The target is a HIT (histidine triad) family protein from Xanthomonadales.

Target sequence: MSEFELDPRLAGDSVALADIGAIHVRAMVNAPWPWLVLIPCHPEAVELFDLPAALSAELWSLAYALGPILKREFGADKLNYGALGNVVSQLHLHVIARQVGDPGWPSPVWGRNEPELTPESAADRLLRLQHCLRLL

Its site combines a helix bearing P119, E120, A123, D124, L126, L127 and Q130 with a stretch from G12 to L17 that ends in a strand. R26, V29, N30, E116 and L117 lie alongside. The binder is a 67-residue minibinder that meets this surface with its first and third helices.

Starting binder sequence: SNLGFTFNEIKNYILELLVQGKLDDVTEDDIFDELVENMGVSEDQQAEVRELVKAFLKLLREKQEAQ

Predicted complex (target, then binder):
Amino acid sequence: MSEFELDPRLAGDSVALADIGAIHVRAMVNAPWPWLVLIPCHPEAVELFDLPAALSAELWSLAYALGPILKREFGADKLNYGALGNVVSQLHLHVIARQVGDPGWPSPVWGRNEPELTPESAADRLLRLQHCLRLL
Amino acid sequence: SNLGFTFNEIKNYILELLVQGKLDDVTEDDIFDELVENMGVSEDQQAEVRELVKAFLKLLREKQEAQ
Repeated sequence: MSEFELDPRLAGDSVALADIGAIHVRAMVNAPWPWLVLIPCHPEAVELFDLPAALSAELWSLAYALGPILKREFGADKLNYGALGNVVSQLHLHVIARQVGDPGWPSPVWGRNEPELTPESAADRLLRLQHCLRLL
Repeated sequence: SNLGFTFNEIKNYILELLVQGKLDDVTEDDIFDELVENMGVSEDQQAEVRELVKAFLKLLREKQEAQ
């Protein structure tokens, strides 16, 4: 039985999409960039090295499989991968699709105050990200 | 607005219903009741929350009909 509990701040900032094996996948739907967060469901994990080797491999295999799908479906010029954790320390891997000229290009998305998507655009974004997961 | 939780949390709850395919299975009142009972909406916030739920659900249903 896992004692994993999702951090309330991650839950509040995102929308749940799926559980793929032991990886919980969420979308940051209000931001202007297509943005998934991959969360390994391992209790008290903060750093990548807190994960058992098999779960670490599962996390990176999912990120590896999602990359080309996101790049194709969103017409991205680049993917950004990151695990920071300075605000929310619970381990979560960001996977973000970027285009030349998108809001804030070429800076990373962290700390930016960019306009949020309209509710309609957020709904469209969410359904497209869900579609990407179904293409796995 | 002086809500017990952010406007984005209300939007995200309703968007989760969309992802789950449950929008047609719930009413405005069902959503409102869940927010009041389980997500910290106080009595003095209820009118504002009801209007937010109504507006967002209308938007999503109009979008579905245009499909």

All structures and binding outcomes here are computational predictions, not experimental measurements. Each design mutates the template, meaning the best binder so far, and is compared with it.

The first design combines K11M and N12Q in helix 1. K11 hydrogen-bonds to target N30, while N12 hydrogen-bonds to the backbone of target G12 and rests against V15. If we introduce both mutations, what we see is looser predicted binding. The variant cannot be placed on the target with confidence, so its contacts are unknown. Lost hydrogen bonds are a plausible cause, but neither mutation can be singled out.

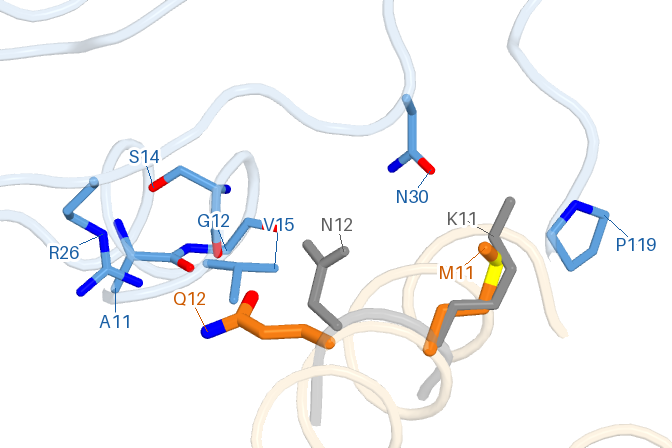
K11M and N12Q are overlaid on the template's pose near target G12, V15 and N30, with old side chains in gray, new ones in orange and target residues in blue. The close-ups each come from a single predicted structure, whose polar contacts are dashed; the text counts only contacts that most of the models share.

L59Y changes a helix 3 leucine that lies against target P119 and E120. The sequence containing it is predicted to bind about as tightly as the template. The tyrosine keeps E120 and hydrogen-bonds to target D124 but leaves P119, apparently an even trade. The template stays.

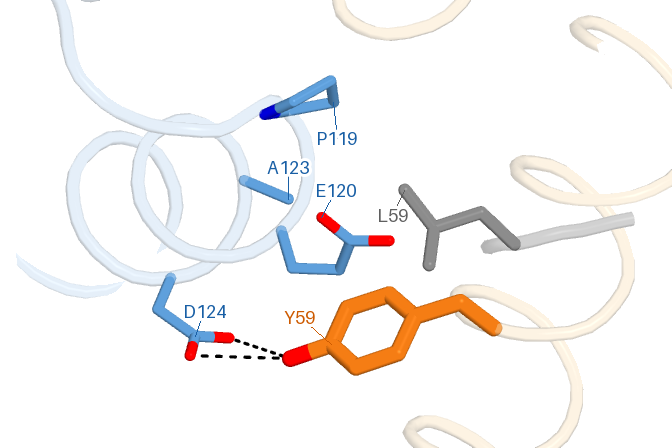
L59Y is shown with target P119, E120, A123 and D124.

The next design carries F7D, N8R and V19I. F7 has no steady partner, and N8 hydrogen-bonds to target E116. V19 touches target L17 and L126 and makes a backbone hydrogen bond to Q130. Against the template, this variant wins on predicted affinity. R8 forms salt bridges with target D13 and E116 and touches N30, while I19 keeps the valine's contacts and adds packing against Q130. Charge pairing or fuller packing could explain the gain. All three mutations enter the template.

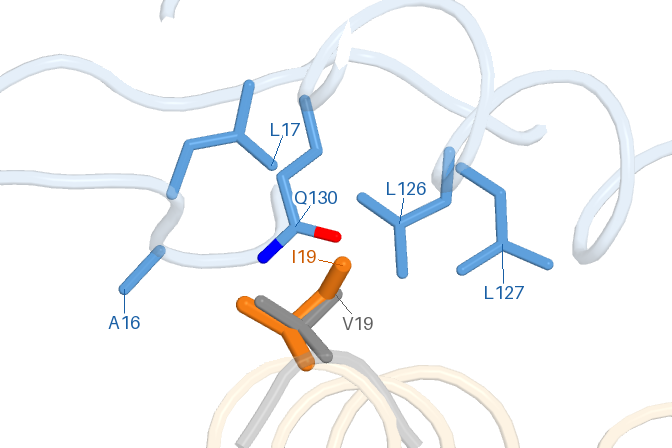
V19I is shown with target L17, L126, L127 and Q130.

L15V and E16D shorten two neighbors in helix 1. L15 sits among target V15, A123 and L126. E16 touches target V15, hydrogen-bonds to the A16 backbone and forms a salt bridge with R26. If we introduce this pair, predicted binding becomes far looser. The binder shifts, its new valine meets target P119, and D16 finds no steady partner. Binder N12 also loses target G12 and V15. The shorter side chains probably cannot reach the surfaces that held the earlier pose.

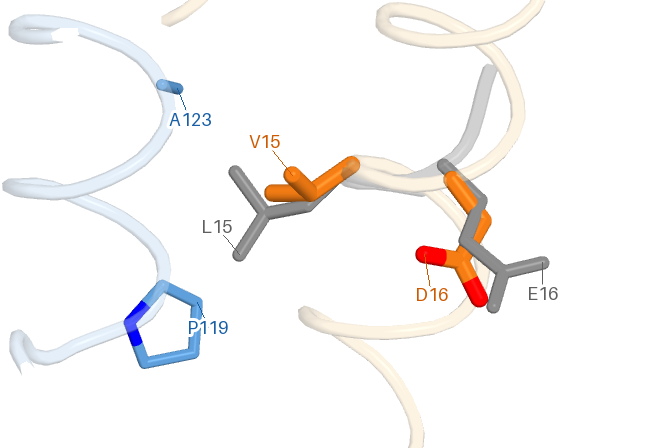
L15V and E16D are shown near target P119 and A123, with the old binder overlaid on the new pose.

L18F replaces a helix 1 leucine that contacts target L127. The sequence containing it is predicted to bind more tightly. The phenylalanine spans target A123 and L127, and binder I19 now reaches L127 too. The broad nonpolar ring seems to cover this face of the target helix more fully. F18 joins the template.

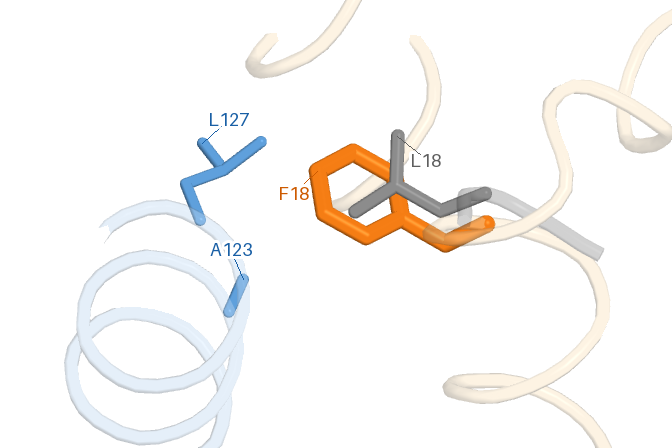
L18F is shown with target A123 and L127.

Now consider F5L with E16D. F5 only grazes target D13, whereas E16 contacts target V15 and A16 and pairs with R26. Against the template, the variant loses on predicted affinity. L5 has no steady contact, and D16 merely brushes V15 and A16, without the hydrogen bond or salt bridge. Aspartate keeps the charge but is one methylene shorter, so reach is the likely problem, although F5L may contribute.

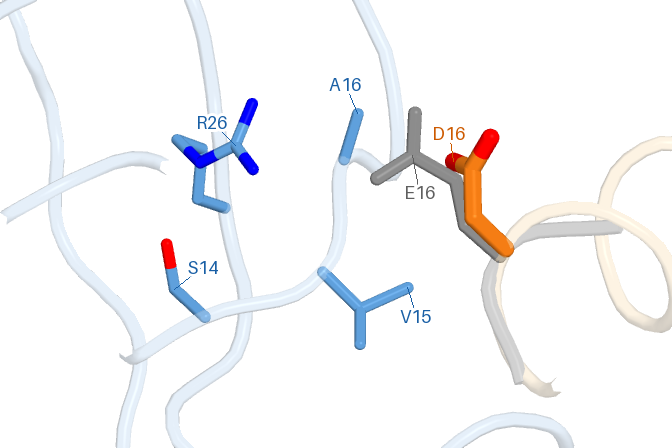
E16D is shown with target S14, V15, A16 and R26.

Another design pairs N12Y with F18L. N12 hydrogen-bonds to target N30 and the G12 backbone and touches S14 and V15, while F18 covers target A123 and L127. With these mutations, we see far looser binding in the prediction. Y12 lies against target D13, S14, V15 and V29 but makes neither hydrogen bond, and L18 still touches both of the ring's partners. Bulk probably substitutes poorly for the asparagine's polar contacts, and undoing L18F likely adds to the cost.

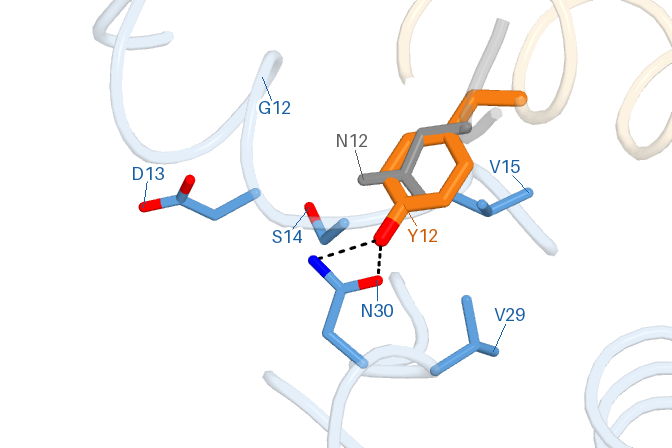
N12Y is shown with target G12, D13, S14, V15, V29 and N30.

F5Y adds a hydroxyl to the ring that skims target D13. The resulting sequence binds with essentially unchanged predicted tightness. Y5 makes the same marginal contact, suggesting that the hydroxyl has little to do at this edge. F5 is retained.

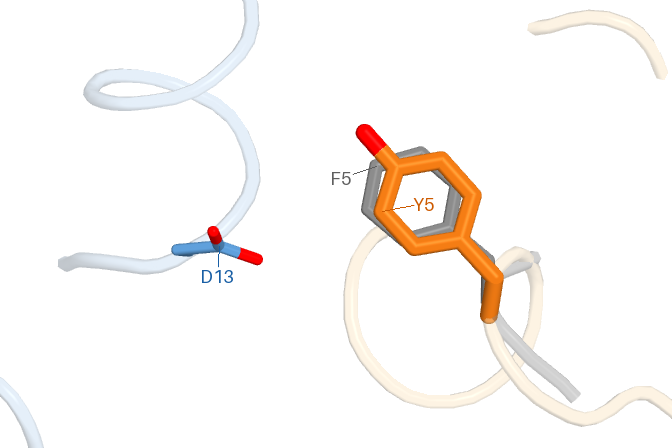
F5Y is shown beside target D13.

F18H exchanges the ring lying over target A123 and L127 for an imidazole. This variant loses heavily to the template on predicted affinity. H18 leaves A123 and scarcely reaches L127. Because the mutation is made alone, it is good evidence that a smaller, more polar ring suits this hydrophobic patch poorly.

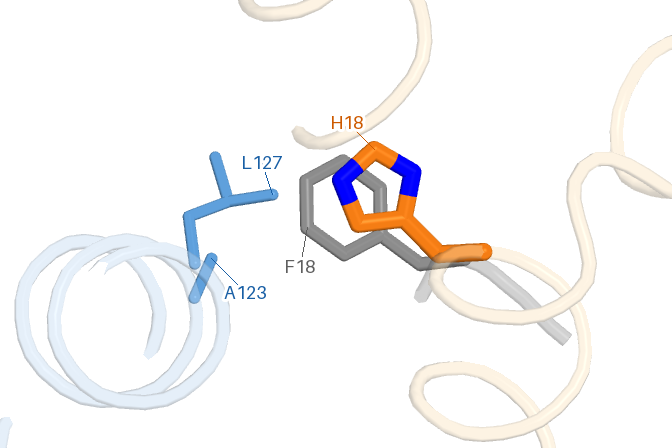
F18H is shown with target A123 and L127.

F18L, I19V and D24E come together. F18 contacts target A123 and L127, I19 contacts target L17, L126, L127 and Q130, and D24 sits in a binder loop with no steady partner. If we introduce all three, modelled binding is far looser. L18 keeps only L127, V19 gives up packing against L127 and Q130, and E24 remains unengaged. Trimming adjacent hydrophobic side chains probably leaves the patch underfilled.

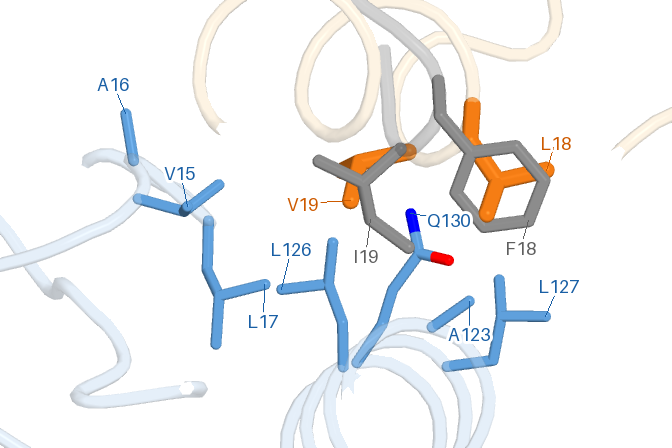
F18L and I19V are shown with target L17, A123, L126, L127 and Q130.

E9N alters a helix 1 glutamate that rests against target G12. The sequence containing it is expected to bind about as tightly as before. N9 makes the same contact, which apparently does not require a charge. The template keeps E9.

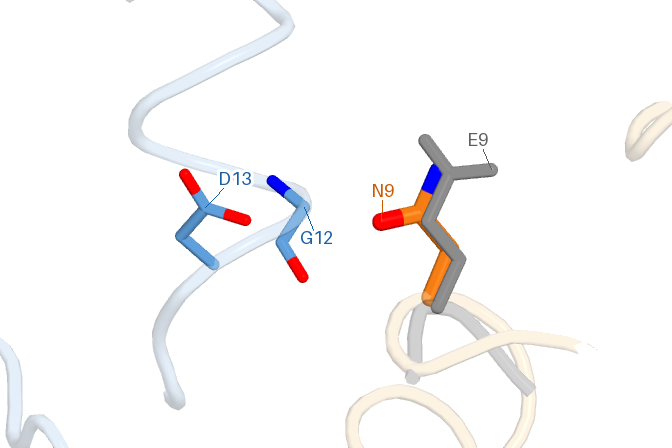
E9N is shown with target G12 and D13.

K11Y replaces a lysine that has no steady target contact in the current template. The variant roughly ties on predicted affinity. Y11 gains contact with target P119, but binder L59 loses it, and N12 loses its hydrogen bond to target G12. These changes may cancel, and K11 stays.

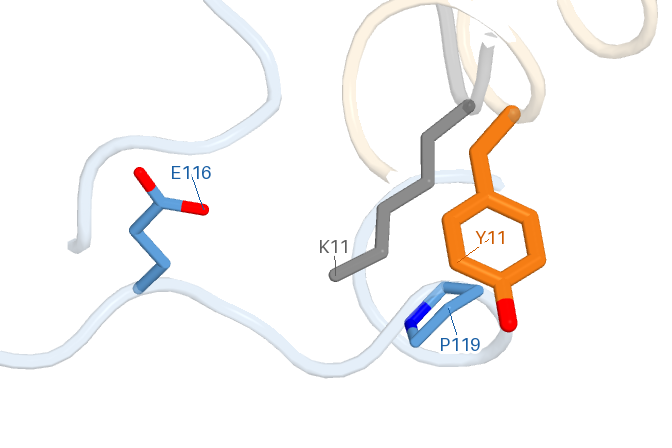
K11Y is shown with target E116 and P119.

R8T removes the arginine that pairs with target D13 and E116 and touches N30. If we introduce it, predicted binding holds about steady. T8 still touches N30 and hydrogen-bonds to E116, so a neutral polar contact seems able to stand in for the salt bridges. R8 remains in the template.

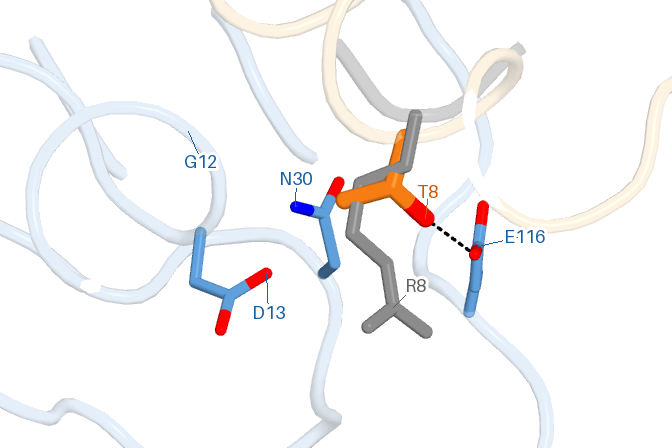
R8T is shown with target G12, D13, N30 and E116.

F18M, F56L and L60V involve both binding helices. F18 covers target A123 and L127, while in helix 3, F56 rests on target P119 and L60 grazes A123. The sequence containing them is predicted to bind more loosely. M18 touches target A123, L126 and L127, L56 keeps P119, and V60 has no steady contact. The contacts alone do not clearly explain the loss, though two rigid aromatic surfaces have been removed.

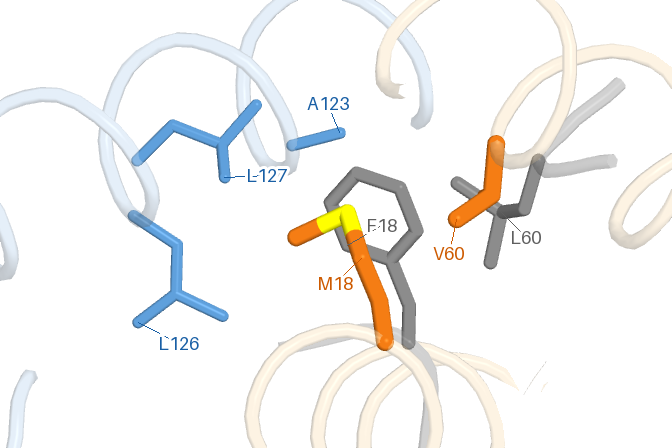
F18M and L60V are shown with target A123, L126 and L127.

N12T is combined with I19M. N12 hydrogen-bonds to target G12 and N30, and I19 sits among target L17, L126, L127 and Q130. Against the template, this variant loses on computed affinity. T12 keeps the N30 bond and touches V29 but loses G12. M19 gains target V15 but loses L17 and the backbone bond to Q130. Binder E16 also loses its hydrogen bond to target A16, suggesting a poorer fit along the whole G12 to L17 stretch.

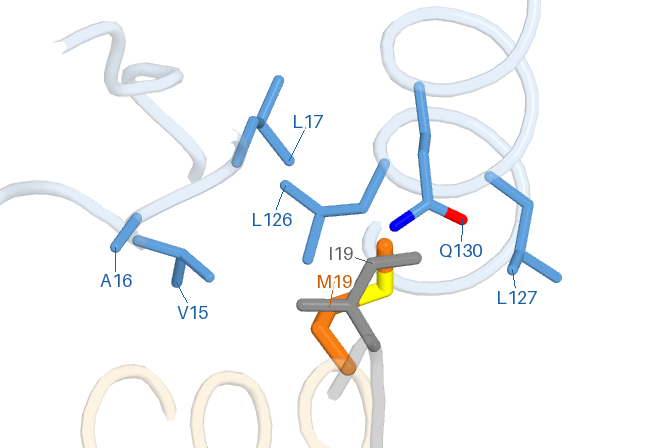
I19M is shown with target V15, L17, L126, L127 and Q130.

D7K and L59I change a helix 1 aspartate with no steady partner and the helix 3 leucine on target P119 and E120. If we introduce them, what we see is tighter predicted binding. K7 also lacks a steady contact, and I59 keeps the leucine's partners. Elsewhere, binder K11 gains a salt bridge with target E116 and a hydrogen bond to the L117 backbone, and F5 meets target G12, while N12 loses target N30 and K63 loses target E120. The benefit may be indirect and cannot be assigned to either mutation. Both are kept.

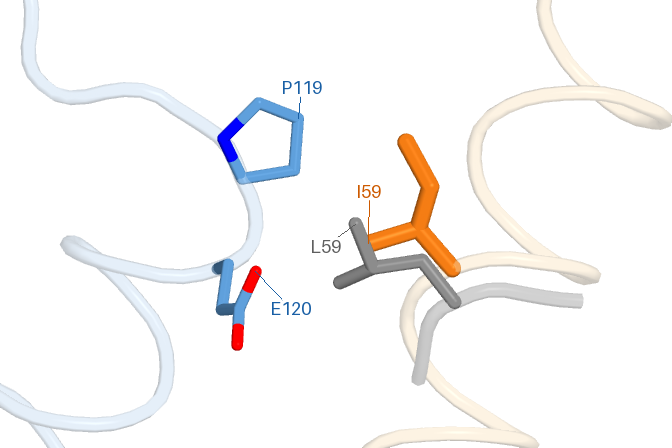
L59I is shown with target P119 and E120.

This design is the best overall, and its predicted binding is far better than that of the start. It carries F7K, N8R, L18F, V19I and L59I.

Final binder sequence: SNLGFTKREIKNYILELFIQGKLDDVTEDDIFDELVENMGVSEDQQAEVRELVKAFLKILREKQEAQ

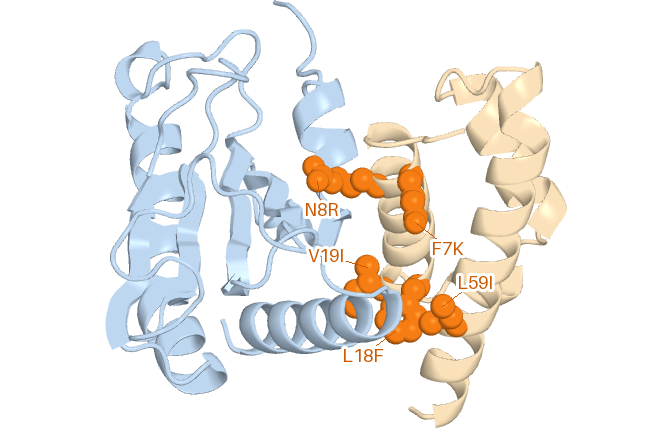
The final complex is shown with the target in pale blue, the binder in pale orange and the side chains that differ from the start as orange spheres.

For this target, the predictions favor a hydrophobic ridge on binder helix 1, with L15, F18 and I19 covering target V15, L17, A123, L126 and L127. The evidence is clearest at position 18, where phenylalanine outperforms both leucine and histidine in single mutations. Beside the ridge, they favor polar side chains of the proper length: asparagine at 12 for the target G12 backbone, and glutamate at 16 for target A16 and R26. Every design replacing either fares worse, though always with another mutation present.

Around this core, the favored design offers target E116 polar partners at binder positions 8 and 11, covers target P119 with nonpolar F56 and I59, and pairs K63 with target D124. Binder positions 5, 8, 9, 11 and 59 each tolerate the single substitution tested. What the predictions argue against is shrinking the ridge, making position 18 polar, shortening the acid at 16, or giving up the asparagine at 12.